Designing a nanobody against the flagellar assembly factor FliW

The chemical problem at this site on Campylobacterales FliW is a mixed surface: greasy side chains that favor burial lie among polar groups that need hydrogen-bond partners once water is displaced. A nanobody has to accommodate both. Every structure and every effect on binding described here is computed, not measured.

Target sequence: MQFELKLPLLGFESIKQMKLTKIDDIFMQLENDTDDNKPSFTLINPFVLKPYEIDIPDSVLALLEINENSNILIFNIVVIHKPLNKSTINFLAPLIFNTDTNTMVQTILDGKAAQNHGMSECIGDFLNQGEAENA

Starting nanobody: QVKLQESGGGLVQPGESLTLSCAVSVRLSDFLVLGWYRQAPGKQREMVASILYLDRLNYLDSVKGRFTVSRDNTKNTVKLQMNSLKPEDTAIYYCNAYESDDYNQRHYWGQGTQVTVSS

Predicted starting complex, target first:
């Protein structure tokens, strides 16, 4: 699915569109579809890792035209390391997608969210096997 | 329409136990995260217990060792066993389910059930 960037990505200011594709239940691929496929980002759904309560800034809501009826996605960039469980997630700078308008931005959380969310947290700390009752 | 309905709340004395149940109108496998939140008067809503990806369990620090979250996929129910209840546990308890598809990410909430622990 293609998205228009409404704000430049830091370090990649020439990119105007990106393609989002599903890898599996927890990982996504975000890539530049218009050129030699640069840059490419691995993304993760942060809500499967921990409670991830964020307030989307009013400027982002306006920029993406988000309202209470909008279809939105939130994903975070993962920096892949070896072994995979040492890979790191940026909880501070989520990517926000409006699938009704095909627009996206990366935003940086501030205030209390910035105090509770790190820029480089190890995903292995959140992927430990838990227990749940199954029938 | 996805519906969540909590039950099992009530008035208890300190040290007693309660079991909360959440009936879900669709299969639990439709959700990536299932859990319980609570809100006391004058406080913000807080996560109490969650069943996360790969069935990883996550708990609020103040309830660890006292509360246990579980699910029954056959009955489409999520349960919260609350042992050794304290007055500080007094709140409205909400069931929460999180789904993500290719186009949207949604949180569903129940209407809440009151738990009151007498002082």
């Amino acid at each position: 699915m293609q998205f228009e960037l409404k704000l430049p990505l830091l370090g990649f200011e020439s990119i105007k569109q990106m393609k989002l594709t599903k890898i599996d239940d927890i990982f996504m691929q975000l890539e530049n579809d218009t050129d030699d496929n640069k840059p490419s980002f691995t993304l993760i759904n942060p809500f499967v890792l921990k409670p991830y309560e964020i307030d989307i800034p009013d400027s982002v809501l306006a920029l993406l035209e988000i309202n209470e009826n909008s279809n939105i996605l939130i994903f975070n960039i993962v920096v892949i390391h070896k072994p995979l469980n040492k890979s790191t997630i940026n909880f501070l700078a989520p990517l926000i997608f409006n699938t009704d308008t095909n627009t996206m931005v990366q935003t940086i959380l501030d205030g209390k969210a910035a105090q509770n969310h790190g820029m480089s947290e190890c995903i292995g700390d959140f992927l430990n096997q838990g227990e749940a009752e199954n029938a | 329409q996805v519906k969540l309905q909590e039950s099992g709340g009530g008035l208890v004395q300190p040290g007693e136990s309660l079991t909360l149940s959440c009936a879900v109108s669709v299969r639990l496998s439709d959700f990536l995260v299932l859990g319980w939140y609570r809100q006391a008067p004058g406080k913000q809503r807080e996560m109490v217990a969650s069943i996360l990806y790969l069935d990883r369990l996550n708990y609020l620090d103040s309830v660890k060792g006292r509360f246990t979250v579980s699910r029954d996929n056959t009955k489409n129910t999520v349960k919260l066993q609350m042992n050794s209840l304290k007055p500080e546990d007094t709140a409205i308890y909400y069931c929460n389910a999180y789904e993500s598809d290719d186009y949207n990410q949604r949180h569903y909430w129940g209407q809440g059930t009151q738990v009151t622990v007498s002082s």

Residues are numbered sequentially along each chain, not by an antibody scheme. Each design is made from, and compared with, the best so far, called the parent.

1. Problem: Consider serine in place of the binder's Asn104, in CDR3. Does it raise, lower, or preserve predicted binding? Solution: It lowers it. Asn104 packs against the target's Asn71 and hydrogen-bonds to both that residue and the backbone of Ile72. The shorter serine only grazes the target, probably lacking the reach here.

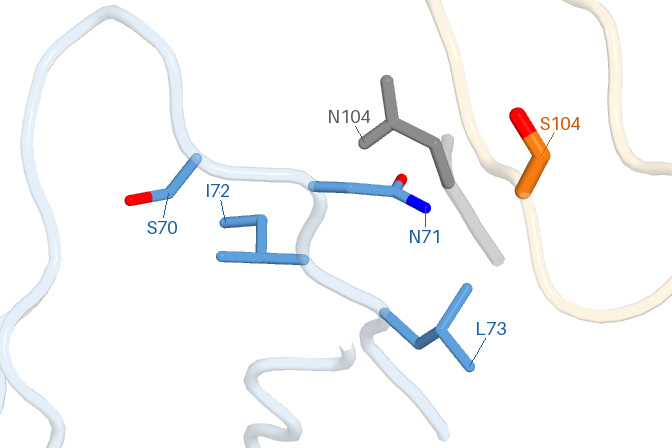
Serine (orange) in place of the binder's Asn104 (gray), with target residues Ser70 to Leu73 (blue). Dashes in these pictures mark polar contacts in a single prediction; the text goes by what most predictions agree on, which may be fewer bonds.

2. Problem: Does a variant with glycine in place of the binder's Asp55 and tryptophan in place of Asn104 enhance predicted binding? Solution: No, it reduces it. Tryptophan rests against the target's Asn71 but makes neither of asparagine's hydrogen bonds, so bulk may be a poor substitute for polar pairing. Position 55, in CDR2, has no steady contact either way, though glycine could still contribute to the decline.

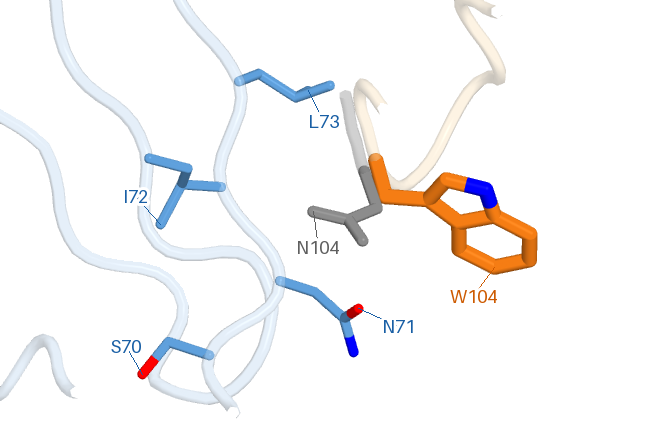
Tryptophan in place of Asn104, beside the target's Asn71 and Ile72.

3. Problem: If you tried glutamate in place of the binder's Asp102 and serine in place of Asn104, what would you anticipate? Solution: Essentially no predicted change, so the parent stays. Either acid only skims the target, and serine packs against the target's Asn71 without hydrogen bonds. The binder's Ser100 gains a hydrogen bond to the target's Asn45, and its Leu32 reaches the target's Ile26, perhaps compensating.

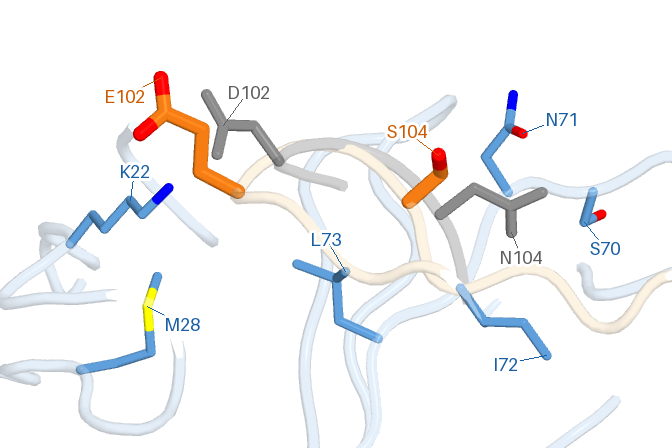
Glutamate in place of Asp102 and serine in place of Asn104, with the target's Lys22, Asn71 and Leu73.

4. Problem: Consider serines in place of the binder's Asp101 and Asn104. Does predicted binding rise, fall, or hold? Solution: It falls. Position 101 loses its faint touch on the target's Leu73, and position 104 again loses its hydrogen bonds. The bond from the binder's Ser100 to the target's Asn45 appears here too, so it does not guarantee a rescue.

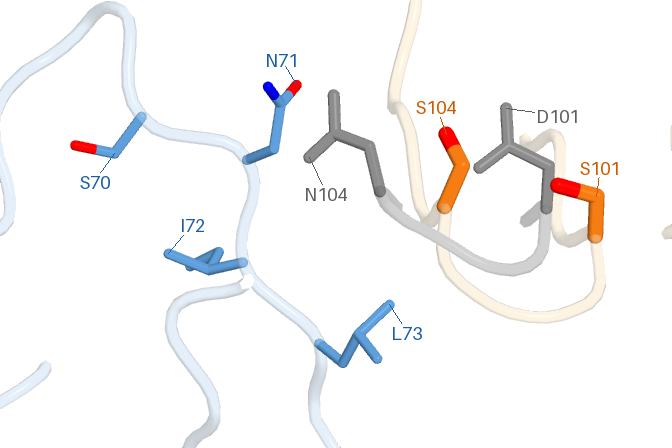
Serines in place of Asp101 and Asn104, with the target's Asn71, Ile72 and Leu73.

5. Problem: Does phenylalanine in place of the binder's Tyr98, with glutamate in place of Asp101, enhance predicted binding? Solution: No, it reduces it sharply, leaving no reliable model of the complex. In the parent, Tyr98 lies against the target's Phe47 and hydrogen-bonds to Asn45, while Asp101 is peripheral. Loss of the tyrosine hydroxyl is a plausible cause, but neither substitution is tested alone.

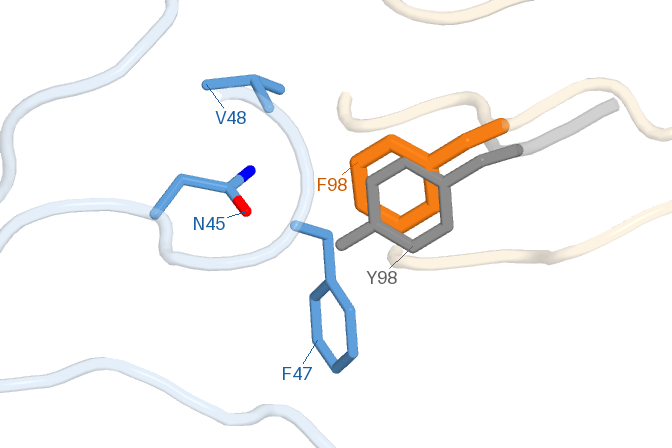
Phenylalanine in place of Tyr98, with the target's Asn45, Phe47 and Val48.

6. Problem: What would you anticipate from methionine in place of the binder's Leu52, in CDR2? Solution: A large predicted improvement, making this the new parent. Leucine only brushes the target's Phe47, Val48 and Leu49, whereas methionine settles against Val48, Lys50 and Pro51. Its longer, unbranched side chain probably fits a hydrophobic surface that leucine cannot cover.

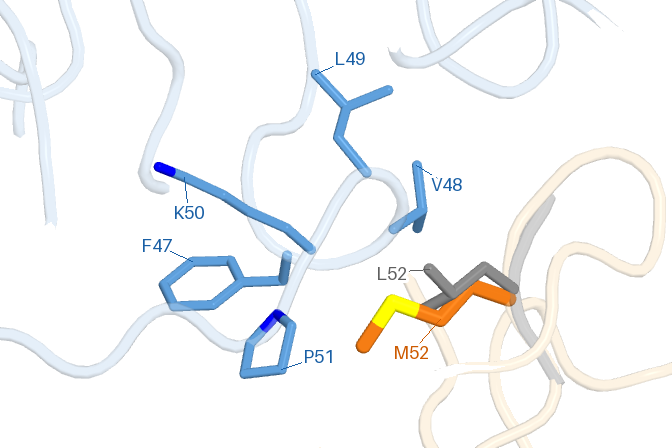
Methionine in place of Leu52, with target residues Phe47 to Pro51.

7. Problem: Consider histidine in place of the binder's Tyr53. Does it raise, lower, or preserve predicted binding? Solution: It lowers it. Tyrosine contacts the target's Ile26, Val48 and Leu127, and shares a backbone hydrogen bond with Val48. Histidine meets only Asp25 and Ile26, and the binder's Met52 loses the target's Pro51. The smaller, more polar ring seems ill suited to this greasy patch.

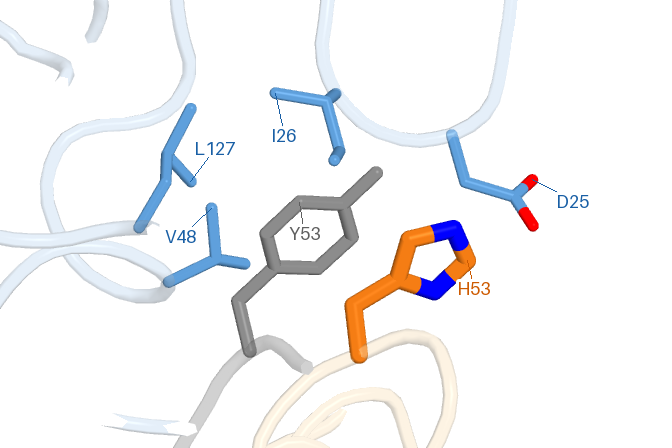
Histidine in place of Tyr53, with the target's Asp25, Ile26, Val48 and Leu127.

8. Problem: Does aspartate in place of the binder's Leu32, with valine in place of Tyr103, enhance predicted binding? Solution: Yes, and both substitutions enter the parent. Locally, contacts shrink: Asp32, in CDR1, mostly leaves the target's Val48, and Val103 gives up the target's Met1 while keeping its packing and backbone hydrogen bond with Thr99. A salt bridge from the binder's Asp102 to the target's Lys22 also goes. However, the binder's Asp55 gains a backbone hydrogen bond with the target's Ala132, and its Arg56 meets the target's Gly130. A better grip on this C-terminal tail may explain the gain, which cannot be credited to either substitution alone.

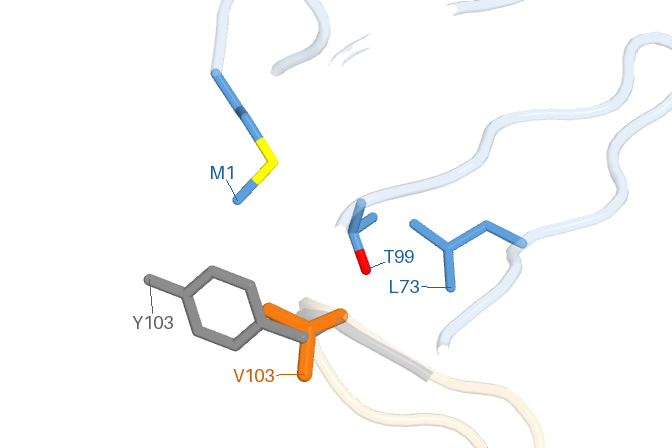
Valine in place of Tyr103, with the target's Met1, Leu73 and Thr99.

9. Problem: If you tried phenylalanine in place of the binder's His107, in CDR3, what would you anticipate? Solution: Essentially no predicted change, and the parent stays. Histidine has no lasting contact, while phenylalanine reaches the target's Phe47. The binder's Arg56 loses the target's Gly130, possibly offsetting that aromatic pairing.

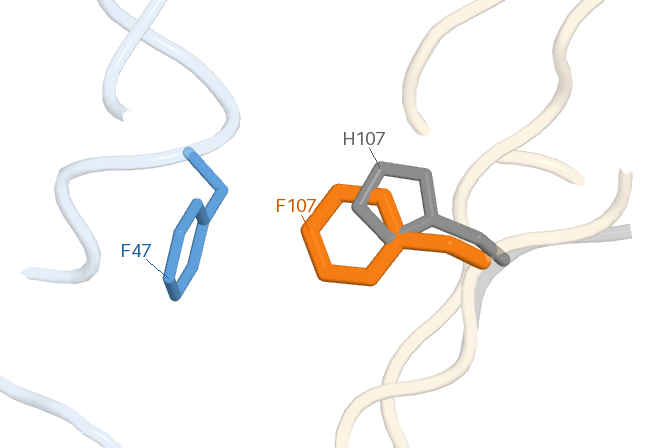
Phenylalanine in place of His107, with the target's Phe47.

10. Problem: Consider leucine in place of the binder's Tyr53. Does predicted binding rise, fall, or hold? Solution: It falls. Leucine keeps the target's Ile26 and Val48, including the backbone hydrogen bond, but misses Leu127. The binder's Arg56 and Asn58 also lose the target's Asn128 and Pro51, respectively. Histidine misses Leu127 too, suggesting that size matters as well as hydrophobicity.

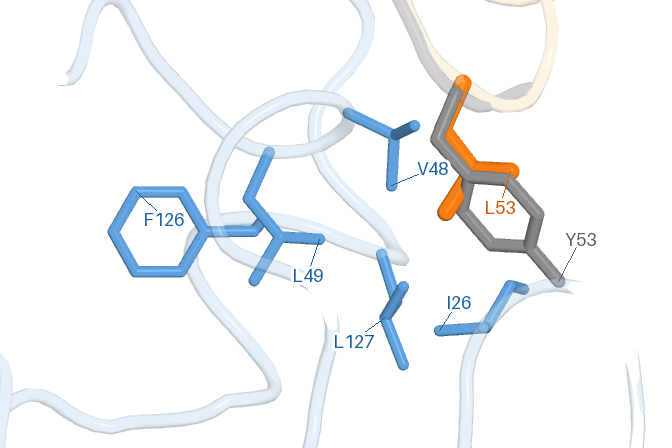
Leucine in place of Tyr53, with the target's Ile26, Val48 and Leu127.

11. Problem: In the current parent, does glutamate in place of the binder's Asp102, with serine in place of Asn104, enhance predicted binding? Solution: No, it is about unaltered, and neither is kept. Glutamate stays at the fringe. Serine now hydrogen-bonds to the target's Asn71, which may soften the loss of the bond to Ile72.

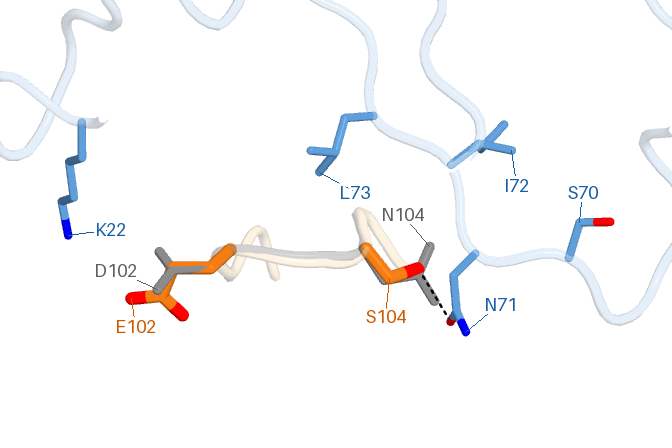
Glutamate in place of Asp102 and serine in place of Asn104, with the target's Lys22, Asn71 and Ile72.

12. Problem: What would you anticipate from threonine in place of the binder's Val103? Solution: Essentially no predicted change, so valine stays. These similarly shaped residues both pack against the target's Thr99 and hydrogen-bond to it through their backbone, so the added hydroxyl appears to matter little.

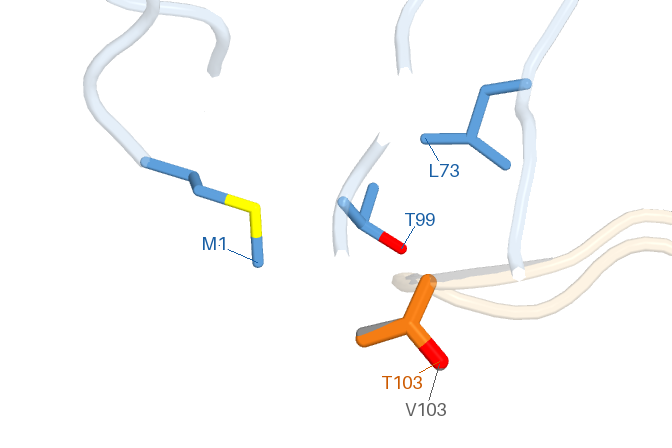
Threonine in place of Val103, with the target's Met1, Leu73 and Thr99.

13. Problem: Consider serine in place of the binder's Asn104 and phenylalanine in place of His107. Do they raise, lower, or preserve predicted binding? Solution: They roughly preserve it, and the parent stands. Serine keeps the hydrogen bond to the target's Asn71 but not Ile72, while phenylalanine again meets the target's Phe47. Serine's cost in design 1 thus seems to depend on context.

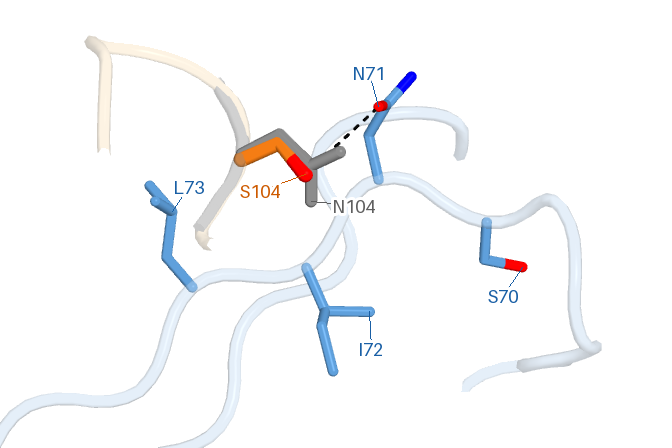
Serine in place of Asn104, beside the target's Asn71 and Ile72.

14. Problem: Does threonine in place of the binder's Asp55 enhance predicted binding? Solution: No, it reduces it sharply, and no dependable bound arrangement emerges. In this parent, Asp55 lies against the target's Gly130 and Ala132 and forms backbone hydrogen bonds with Glu131 and Ala132. Threonine, branched close to the main chain, may disfavor the loop shape that this pairing requires.

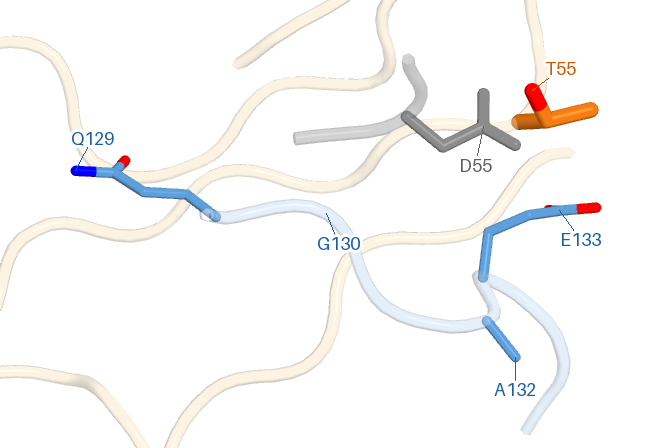
Threonine in place of Asp55, with the target's Gln129, Gly130, Ala132 and Glu133.

15. Problem: If you tried leucine in place of the binder's Tyr53 and serine in place of Asn104, what would you anticipate? Solution: A predicted decline. Leucine retains only the target's Val48, serine retains only the target's Asn71, and the binder's Asp55 loses both backbone bonds to the tail. Leucine is the likelier cause, since it also weakens predicted binding alone.

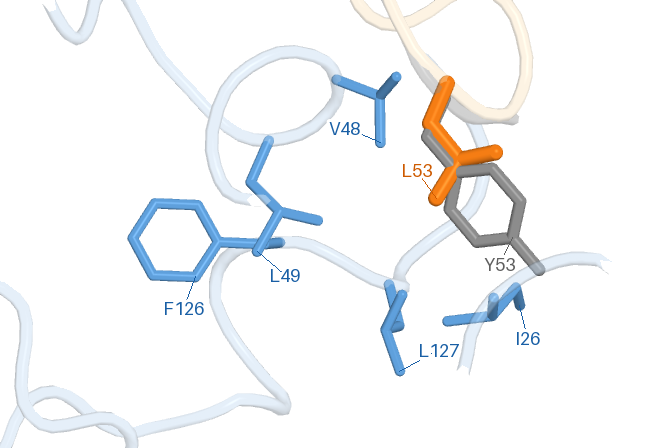
Leucine in place of Tyr53, with the target's Ile26, Val48 and Leu127.

The best overall is design 8, predicted to bind far better than the start. It carries aspartate in place of Leu32, methionine in place of Leu52 and valine in place of Tyr103.

Final nanobody: QVKLQESGGGLVQPGESLTLSCAVSVRLSDFDVLGWYRQAPGKQREMVASIMYLDRLNYLDSVKGRFTVSRDNTKNTVKLQMNSLKPEDTAIYYCNAYESDDVNQRHYWGQGTQVTVSS

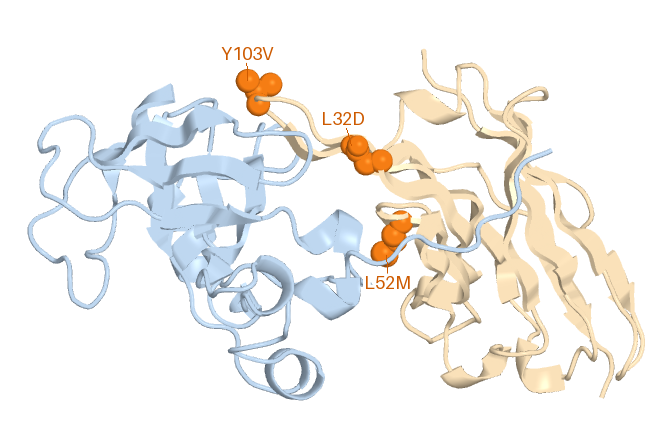
The final complex, with FliW in pale blue, the nanobody in pale orange and the substituted side chains as orange spheres.

For this target, the predictions favor a CDR2 with flexible, hydrophobic methionine at 52, covering the target's Val48 to Pro51, and a large aromatic tyrosine at 53, spanning the target's Ile26, Val48 and Leu127. They favor keeping the binder's Asp55, whose backbone pairs with the target's tail. In CDR3, they favor keeping Tyr98 for the target's Asn45 and Phe47, and polar Asn104 for the target's Asn71 and Ile72, beside the untested Gln105, which bonds to the target's strand backbone. Binder position 103 accepts compact valine or threonine, and 102 and 107 appear tolerant. The predictions argue against histidine or leucine at 53 and threonine at 55 and, less certainly because they are only tested in pairs, phenylalanine at 98 and tryptophan at 104.